Scientist: An exposed loop lysine stands out at this site on the MaoC-like domain-containing protein from Actinomycetota. An 86-residue minibinder lays its N-terminal tail along that lysine, and two helices across the neighbouring strands and loops.

The target sequence is: MSHAKTLFLEDLPVGSVLTSSARTISAQDIADYCVLSGDHNPLHTDDEWVRANTPFRERIAHGLLVLGASSGTPCPEMDALLIIAYLSESRDFKAPTYPGEAITTTWTVTENRPSRSKPDRGIVRMAVACTKDDGTVVQTGEDVLLVGRRPA

The starting binder is: MSYLDDEEELEALKAALRFFMKAAEQLPKDSERREHTLRIVANLVKRIAKIQGGKIDKEIKEEIEAFLREMGGKRAYELVWKTANQ

Predicted complex (target, then binder):
Amino acid sequence: MSHAKTLFLEDLPVGSVLTSSARTISAQDIADYCVLSGDHNPLHTDDEWVRANTPFRERIAHGLLVLGASSGTPCPEMDALLIIAYLSESRDFKAPTYPGEAITTTWTVTENRPSRSKPDRGIVRMAVACTKDDGTVVQTGEDVLLVGRRPA
Amino acid sequence: MSYLDDEEELEALKAALRFFMKAAEQLPKDSERREHTLRIVANLVKRIAKIQGGKIDKEIKEEIEAFLREMGGKRAYELVWKTANQ
């Protein structure tokens, strides 16, 4: 028996909204992402460079770190969903995330389409918004997922 | 700091506000996630008000009021409007 109820395509009708818990993006997360990704741009590593060359007050998180964190941020429904694959990800990056700031993500189902040729799966399309605690919108975008259907 | 000009940021804020209000309506009453979501809603409203010079346009104000009626209770109403007026 599974420890948590698995969610399927049928559990996410159009108009469903999911939201995450807050996820803090720490200075350590940023440093770790530099190593993981190989992206050591001074924008992410060097506060003095950033203050001299950009309007930012200190280093900022990589946009892709914030995207990745938003996808893994605790959300029981997303964690339980039978995701077969991510088919498409898009993000518009709208504001920086500074070390120590928290983001919260919403997913809103805009399309739910069973496959006509493959009865075990379908497509879920979701509008995504990532917002800081102070109300700043950091990212908007869209997730397109291949999701399993409930077994007969 | 937003990368956007004020008009673009306002549109993004309104869209996010609508998403977060809908999320709050769907969360269990008294849940930690609902309370957190309400705080995000309040701060989105505050930022919208700041961009709009302390006034919120009629359409979005009516949407916020409808949301607060659906949420019920004095707490959500006070959280949103006290935050927006600070």
């Amino acid at each position: 028996m599974s420890h948590a109820k698995t969610l399927f395509l049928e559990d996410l009708p159009v108009g469903s909204v999911l939201t995450s818990s807050a996820r803090t993006i720490s200075a350590q997360d940023i440093a770790d992402y530099c190593v993981l990704s190989g992206d050591h741009n001074p924008l992410h590593t060097d506060d003095e460079w950033v203050r001299a060359n950009t309007p930012f007050r200190e280093r900022i998180a990589h946009g892709l770190l914030v995207l990745g964190a938003s996808s893994g941020t605790p959300c029981p429904e997303m964690d339980a969903l039978l995701i077969i694959a991510y088919l498409s990800e898009s993000r518009d990056f709208k504001a920086p995330t500074y070390p120590g700031e928290a983001i919260t993500t919403t997913w809103t189902v805009t399309e739910n389409r069973p496959s006509r040729s493959k009865p075990d799966r379908g497509i879920v399309r979701m509008a995504v918004a990532c917002t800081k605690d102070d109300g700043t919108v950091v990212q908007t975008g869209e997730d397109v997922l291949l999701v399993g259907r409930r077994p007969a | 700091m937003s990368y956007l000009d004020d008009e673009e940021e306002l549109e993004a804020l309104k869209a996010a506000l609508r998403f977060f209000m809908k999320a709050a309506e769907q969360l269990p009453k008294d849940s930690e996630r609902r309370e957190h979501t309400l705080r995000i809603v309040a701060n989105l409203v505050k930022r919208i008000a700041k961009i709009q010079g302390g006034k919120i346009d009629k359409e979005i104000k009516e949407e916020i009021e409808a949301f607060l009626r659906e949420m019920g209770g004095k707490r959500a109403y006070e959280l949103v409007w006290k935050t927006a007026n600070q």

Colleague: Every structure here is predicted, and each binding outcome is computed from the modelled interface rather than measured. We compare each variant with the reference, meaning the best design so far. Substitutions are always in the binder.

Scientist: Take L13→V, R33→Q and N43→L. L13 grazes target G135 and V137. In helix 2, R33 hydrogen-bonds to the backbone of target T19 and pairs with E77, while N43 bonds to the backbone of target D133.

Colleague: Predicted affinity decreases sharply. No reliable binding pose emerges. Lost polar contacts may contribute, but the three effects can't be separated.

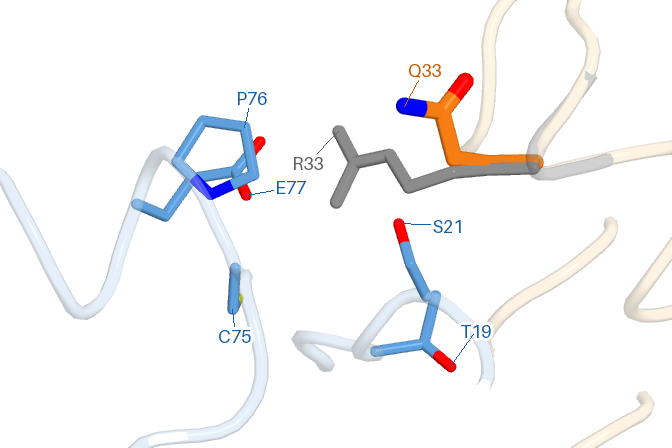
R33→Q overlaid on the reference pose near target T19, P76 and E77, with the old side chain gray, the new one orange and target residues blue. The close-ups each come from a single predicted structure, whose polar contacts are dashed; the text follows the consensus of the predictions, so the two can differ.

Scientist: What about F20→Y? In helix 1, F20 rests on target strand residues T104, T106 and T131.

Colleague: Predicted affinity is essentially unchanged, so F20 stays. Tyrosine keeps the packing and adds hydrogen bonds to target T131 and the T104 backbone, which may only repay the cost of taking its hydroxyl out of water.

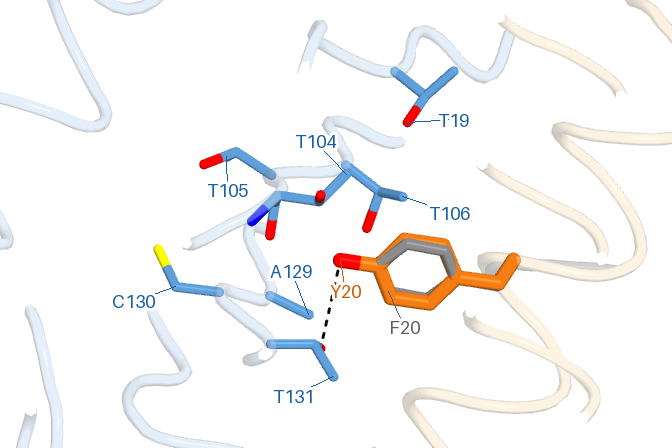
F20→Y beside target T104, T106 and T131.

Scientist: And A23→E? This helix 1 alanine sits against target V17 and T19.

Colleague: There is a large decrease in predicted affinity. The binder has no dependable placement, probably because a longer, charged side chain fits poorly where a methyl group meets the strand.

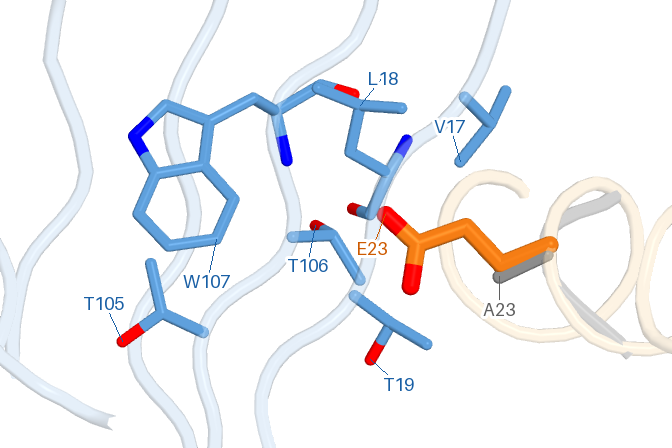
A23→E overlaid on the reference pose near target V17 and T19.

Scientist: In helix 2, consider T37→L, I40→R and R47→T. T37 brushes target T19, I40 lies against target D133, and R47 covers target G135 and T136, hydrogen-bonding to the latter.

Colleague: Predicted affinity decreases greatly, and the pose becomes uncertain. Added bulk at 37 and 40 or lost reach at 47 could be responsible.

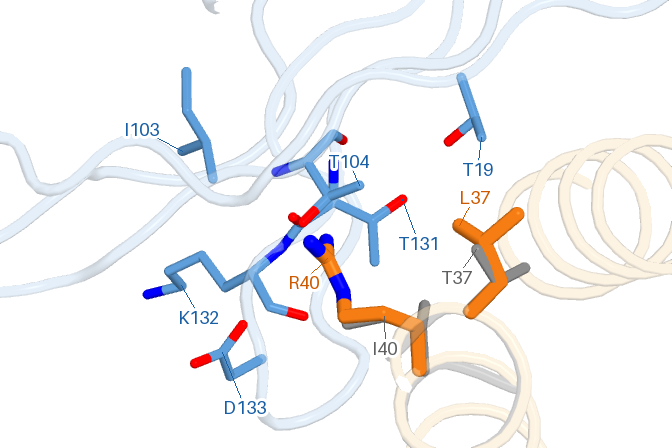
I40→R and T37→L overlaid on the reference pose near target T19, T104 and D133.

Scientist: What does F19→Q do? That helix 1 ring leans on target T108.

Colleague: It increases predicted affinity, and this variant becomes the reference. Q19 hydrogen-bonds to target T106 and T108. An amide can both donate and accept hydrogen bonds, so it plausibly suits these threonine hydroxyls better than a nonpolar ring.

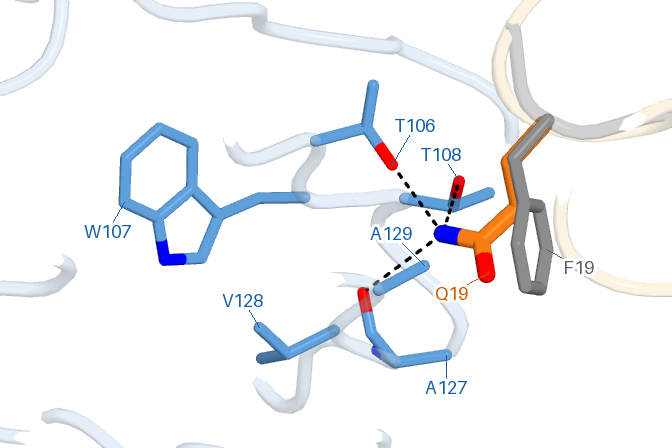
F19→Q beside target T106, T108 and A127.

Scientist: How about V41→I, at a helix 2 position without steady target contact?

Colleague: Predicted affinity holds level, and the reference stands. Isoleucine doesn't engage the target either.

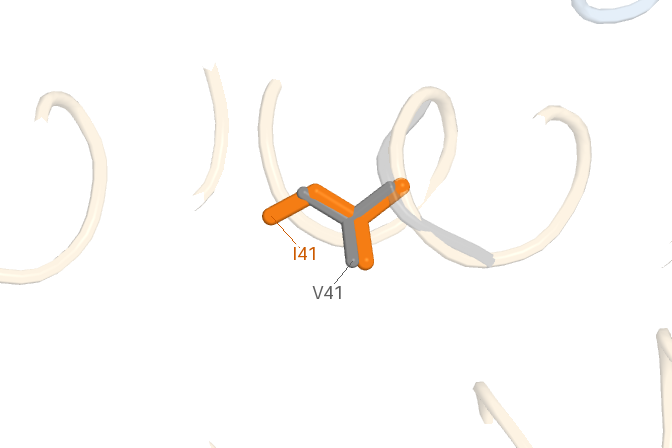
V41→I, with no target residue close enough to draw.

Scientist: Suppose we combine Y3→L, K22→Y and A23→L. In the tail, Y3 nestles among target F56, F93, K94, A95 and P96, bonding backbone to backbone with K94, our loop lysine. K22 touches target V17, and A23 target T19.

Colleague: Predicted affinity decreases steeply, with no convincing pose. Leucine may fill the tyrosine's niche poorly or crowd position 23, though neither substitution is isolated.

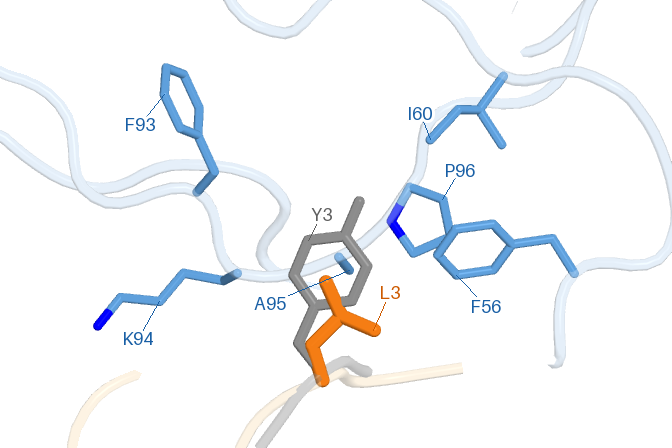
Y3→L among target F56, F93, K94 and P96.

Scientist: What about F20→H, replacing the ring that covers target T104, T106 and T131?

Colleague: Predicted affinity decreases. H20 packs against only target T106, which binder Q19 now also leans on. The smaller, more polar ring seems to cover the threonines less well.

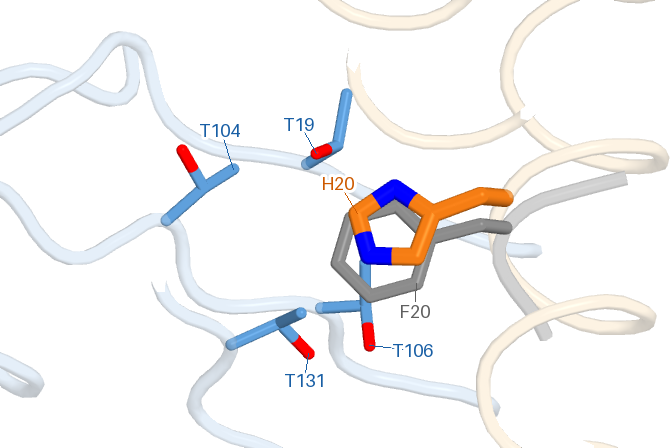
F20→H beside target T104, T106 and T131.

Scientist: E35→R reverses a charge in helix 2, where the glutamate has no lasting target contact. Does it matter?

Colleague: Predicted affinity is about the same, so E35 stays. The arginine finds no target partner.

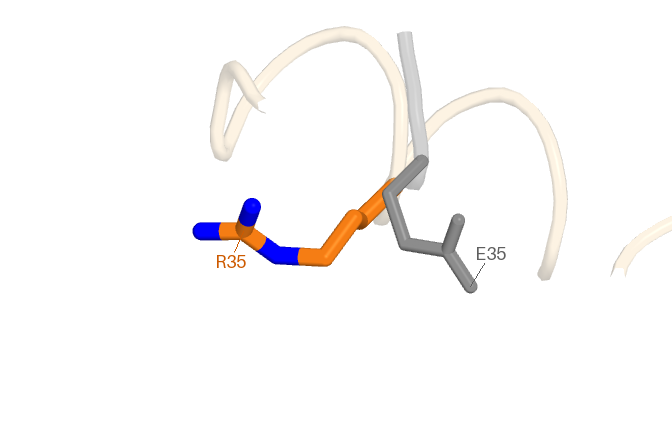
E35→R, with no target residue within drawing range.

Scientist: And K82→E, in helix 4, also out of contact?

Colleague: Again predicted affinity is steady and the reference is kept. The glutamate is presumably too remote to matter.

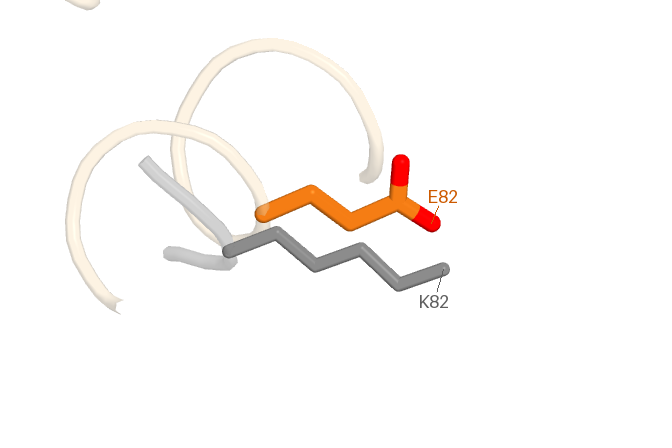
K82→E, with no target residue nearby to draw.

Scientist: Now S2→I, Y3→E and A12→E. S2 bonds to the backbone of target K94, Y3 occupies its niche, and A12 touches that same lysine.

Colleague: The result is a decrease in predicted affinity. I2 meets target F56 and E12 forms a salt bridge with target K94, but E3 holds none of tyrosine's contacts. That loss probably outweighs the gains.

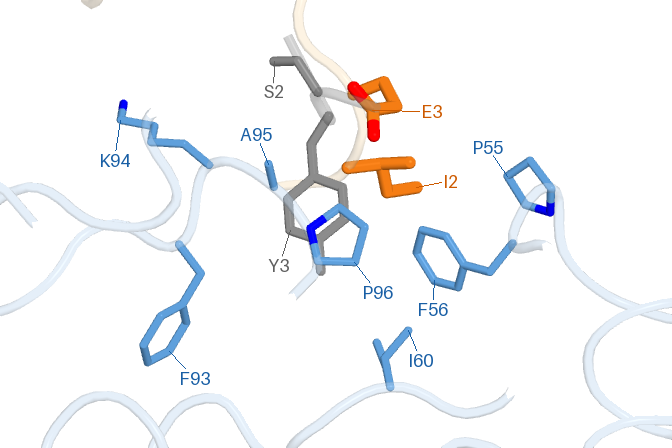
Y3→E and S2→I near target F56, F93 and K94.

Scientist: What follows from R33→K, L44→R and R47→K? R33 contacts target T19, P76 and E77. L44 and R47 both lie against target G135, and R47 also bonds to target T136.

Colleague: Predicted affinity decreases markedly, leaving no trustworthy pose. Lysine keeps arginine's charge but lacks its flat hydrogen-bonding group, and R44 puts charge at a packing position. Either could contribute.

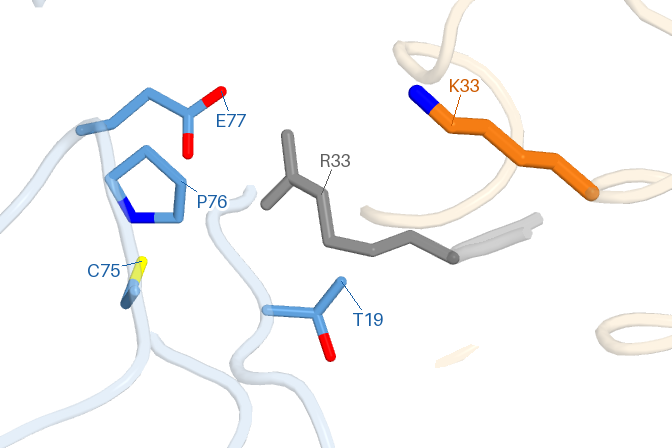
R33→K overlaid on the reference pose near target T19, P76 and E77.

Scientist: Consider A15→L, F20→H and T83→L. F20 covers its threonines, while neither A15 in helix 1 nor T83 in helix 4 steadily touches the target.

Colleague: Predicted affinity increases, and all three enter the reference. L15 reaches target T140, H20 rests on target T104 and T106, and L83 stays out of contact. Binder H36 switches its hydrogen bond from target T104 to D133, and binder R33 loses its salt bridge. Since F20→H alone is unfavorable, the new leucine packing is the likeliest explanation, though it isn't tested separately.

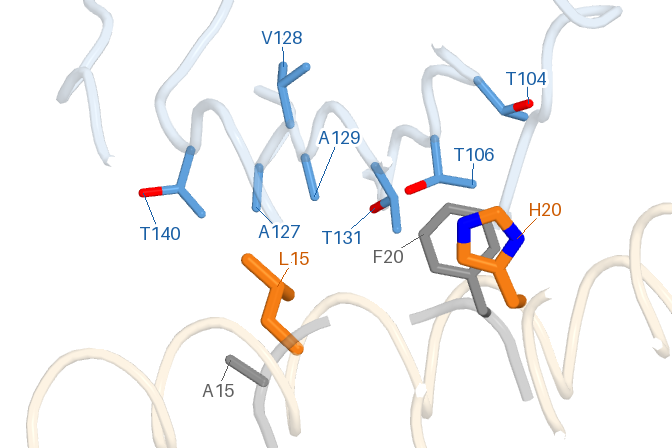
F20→H and A15→L near target T104, T106, A129 and T140.

Scientist: What about Y3→V, L4→W and A12→Y? All three old residues touch target K94, Y3 from its niche, and A12 also meets target V137.

Colleague: A large decrease in predicted affinity follows, with no well-defined pose. Valine may underfill the niche, and two new aromatic side chains may crowd the lysine.

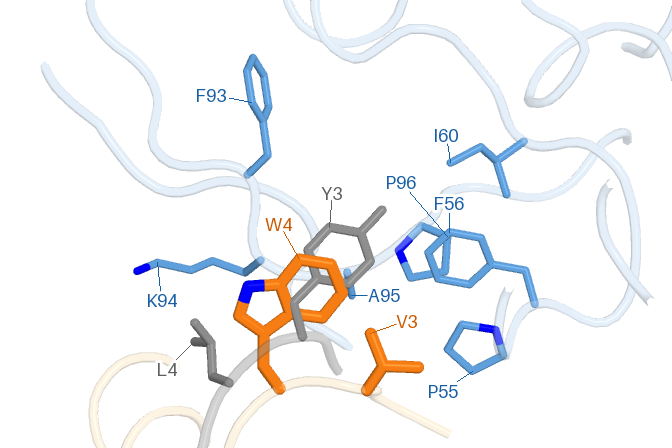
Y3→V and L4→W near target F56, K94 and P96.

Scientist: And L4→V, R33→Q and N85→Q? L4 touches target K94, R33 contacts target P76 and the T19 backbone, and N85 in helix 4 has no steady partner.

Colleague: This variant increases predicted affinity and becomes the reference. V4 still touches target K94, binder E8 gains a salt bridge to it, and Q33 bonds to the backbone of target S20. Q85 remains unengaged. Either new interaction might help, and R33→Q evidently can be tolerated, despite the earlier variant containing it.

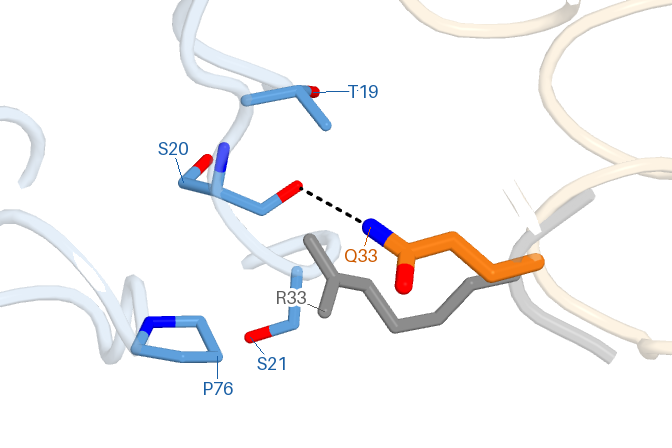
R33→Q beside target T19, S20 and P76.

Scientist: Take Y3→F, H36→K and R47→T. Y3 sits in its niche, H36 bonds to target D133, and R47 holds target G135 and T136.

Colleague: Predicted affinity decreases sharply. F3 preserves tyrosine's contacts, but K36 disengages and T47 only skims target D134 and G135. That points toward helix 2, although binder M1 also leaves target P55 and F56, and binder A12 leaves target K94.

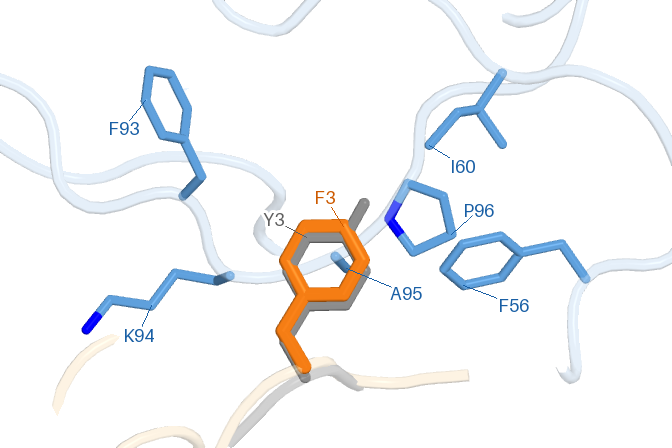
Y3→F among target F56, F93, K94 and P96.

Scientist: How does N43→Q fare? N43 bonds to the backbone of target D133 and touches D134.

Colleague: Predicted affinity hardly moves, so N43 stays. Glutamine keeps the packing without the hydrogen bond, suggesting that bond is dispensable here.

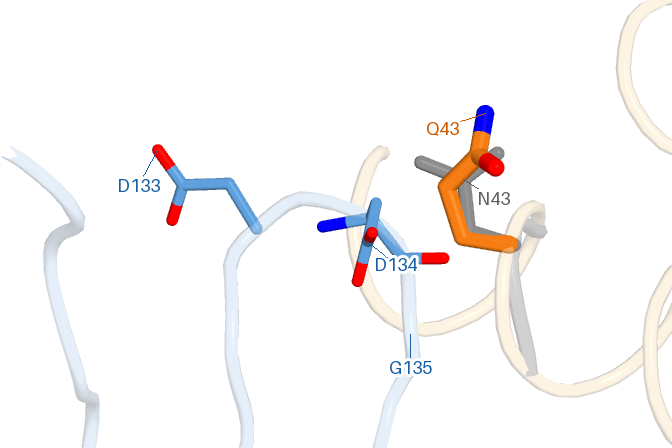
N43→Q beside target D133, D134 and G135.

Scientist: What about H20→Y, Q33→R and D57→N? H20 rests on target T104 and T106, Q33 bonds to target S20, and D57 lies in a loop without steady target contact.

Colleague: Predicted affinity decreases greatly. Y20 hydrogen-bonds to target T104, T106 and T131, and R33 regains target T19 and E77. Binder Q19 loses its bond to target T106, and binder H36 swaps target D133 for T104. These contacts don't explain so large a drop.

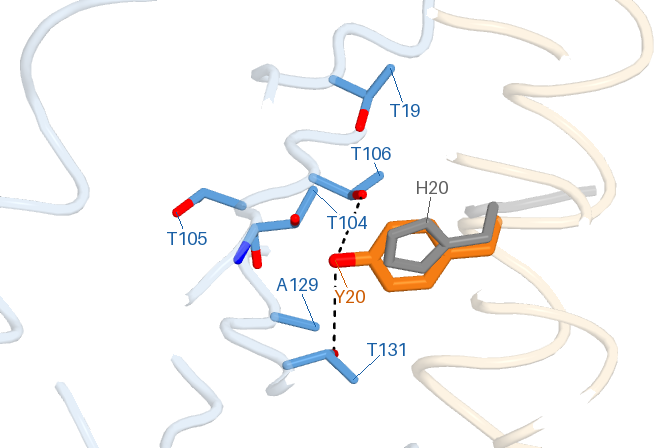
H20→Y beside target T104, T106 and T131.

Scientist: Which design is best overall?

Colleague: The one carrying L4→V, A15→L, F19→Q, F20→H, R33→Q, T83→L and N85→Q. Its interface is confidently modelled, and its predicted affinity is far above the starting design's.

Its sequence is: MSYVDDEEELEALKLALRQHMKAAEQLPKDSEQREHTLRIVANLVKRIAKIQGGKIDKEIKEEIEAFLREMGGKRAYELVWKLAQQ

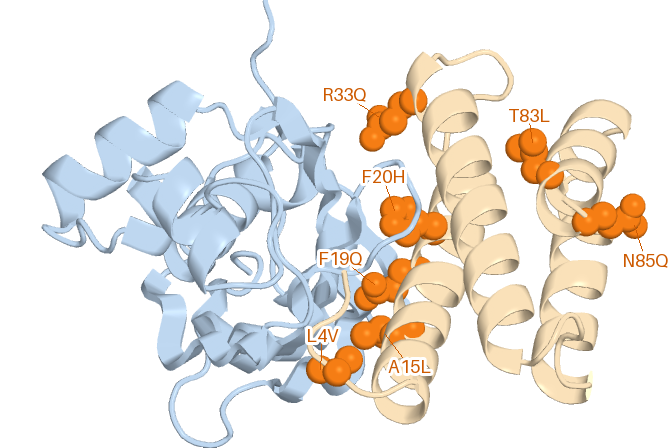
The whole final complex, with the target pale blue, the binder pale orange and side chains that differ from the start as orange spheres.

Scientist: So what does this target want from a binder?

Colleague: The predictions favor an aromatic ring at binder position 3, among target F56, F93 and P96, with V4, E8 and A12 of the binder surrounding target K94. Along helix 1, they favor leucine at 15 against target A129 and T140, a ring at 20, and a small residue at 23. The clearest single gain is an amide at 19, facing target T106 and T108.

In helix 2, they favor keeping H36, L44 and R47 against the target loop from D133 to T136, with glutamine at 33 reaching the target S20 backbone. Like the preferences in the tail and at 15, these rest on combined substitutions.

They argue against removing the ring at 3, putting bulk or charge at 23, or shortening 47. Single substitutions away from the interface leave predicted affinity about level, and extra hydrogen bonds don't guarantee an increase.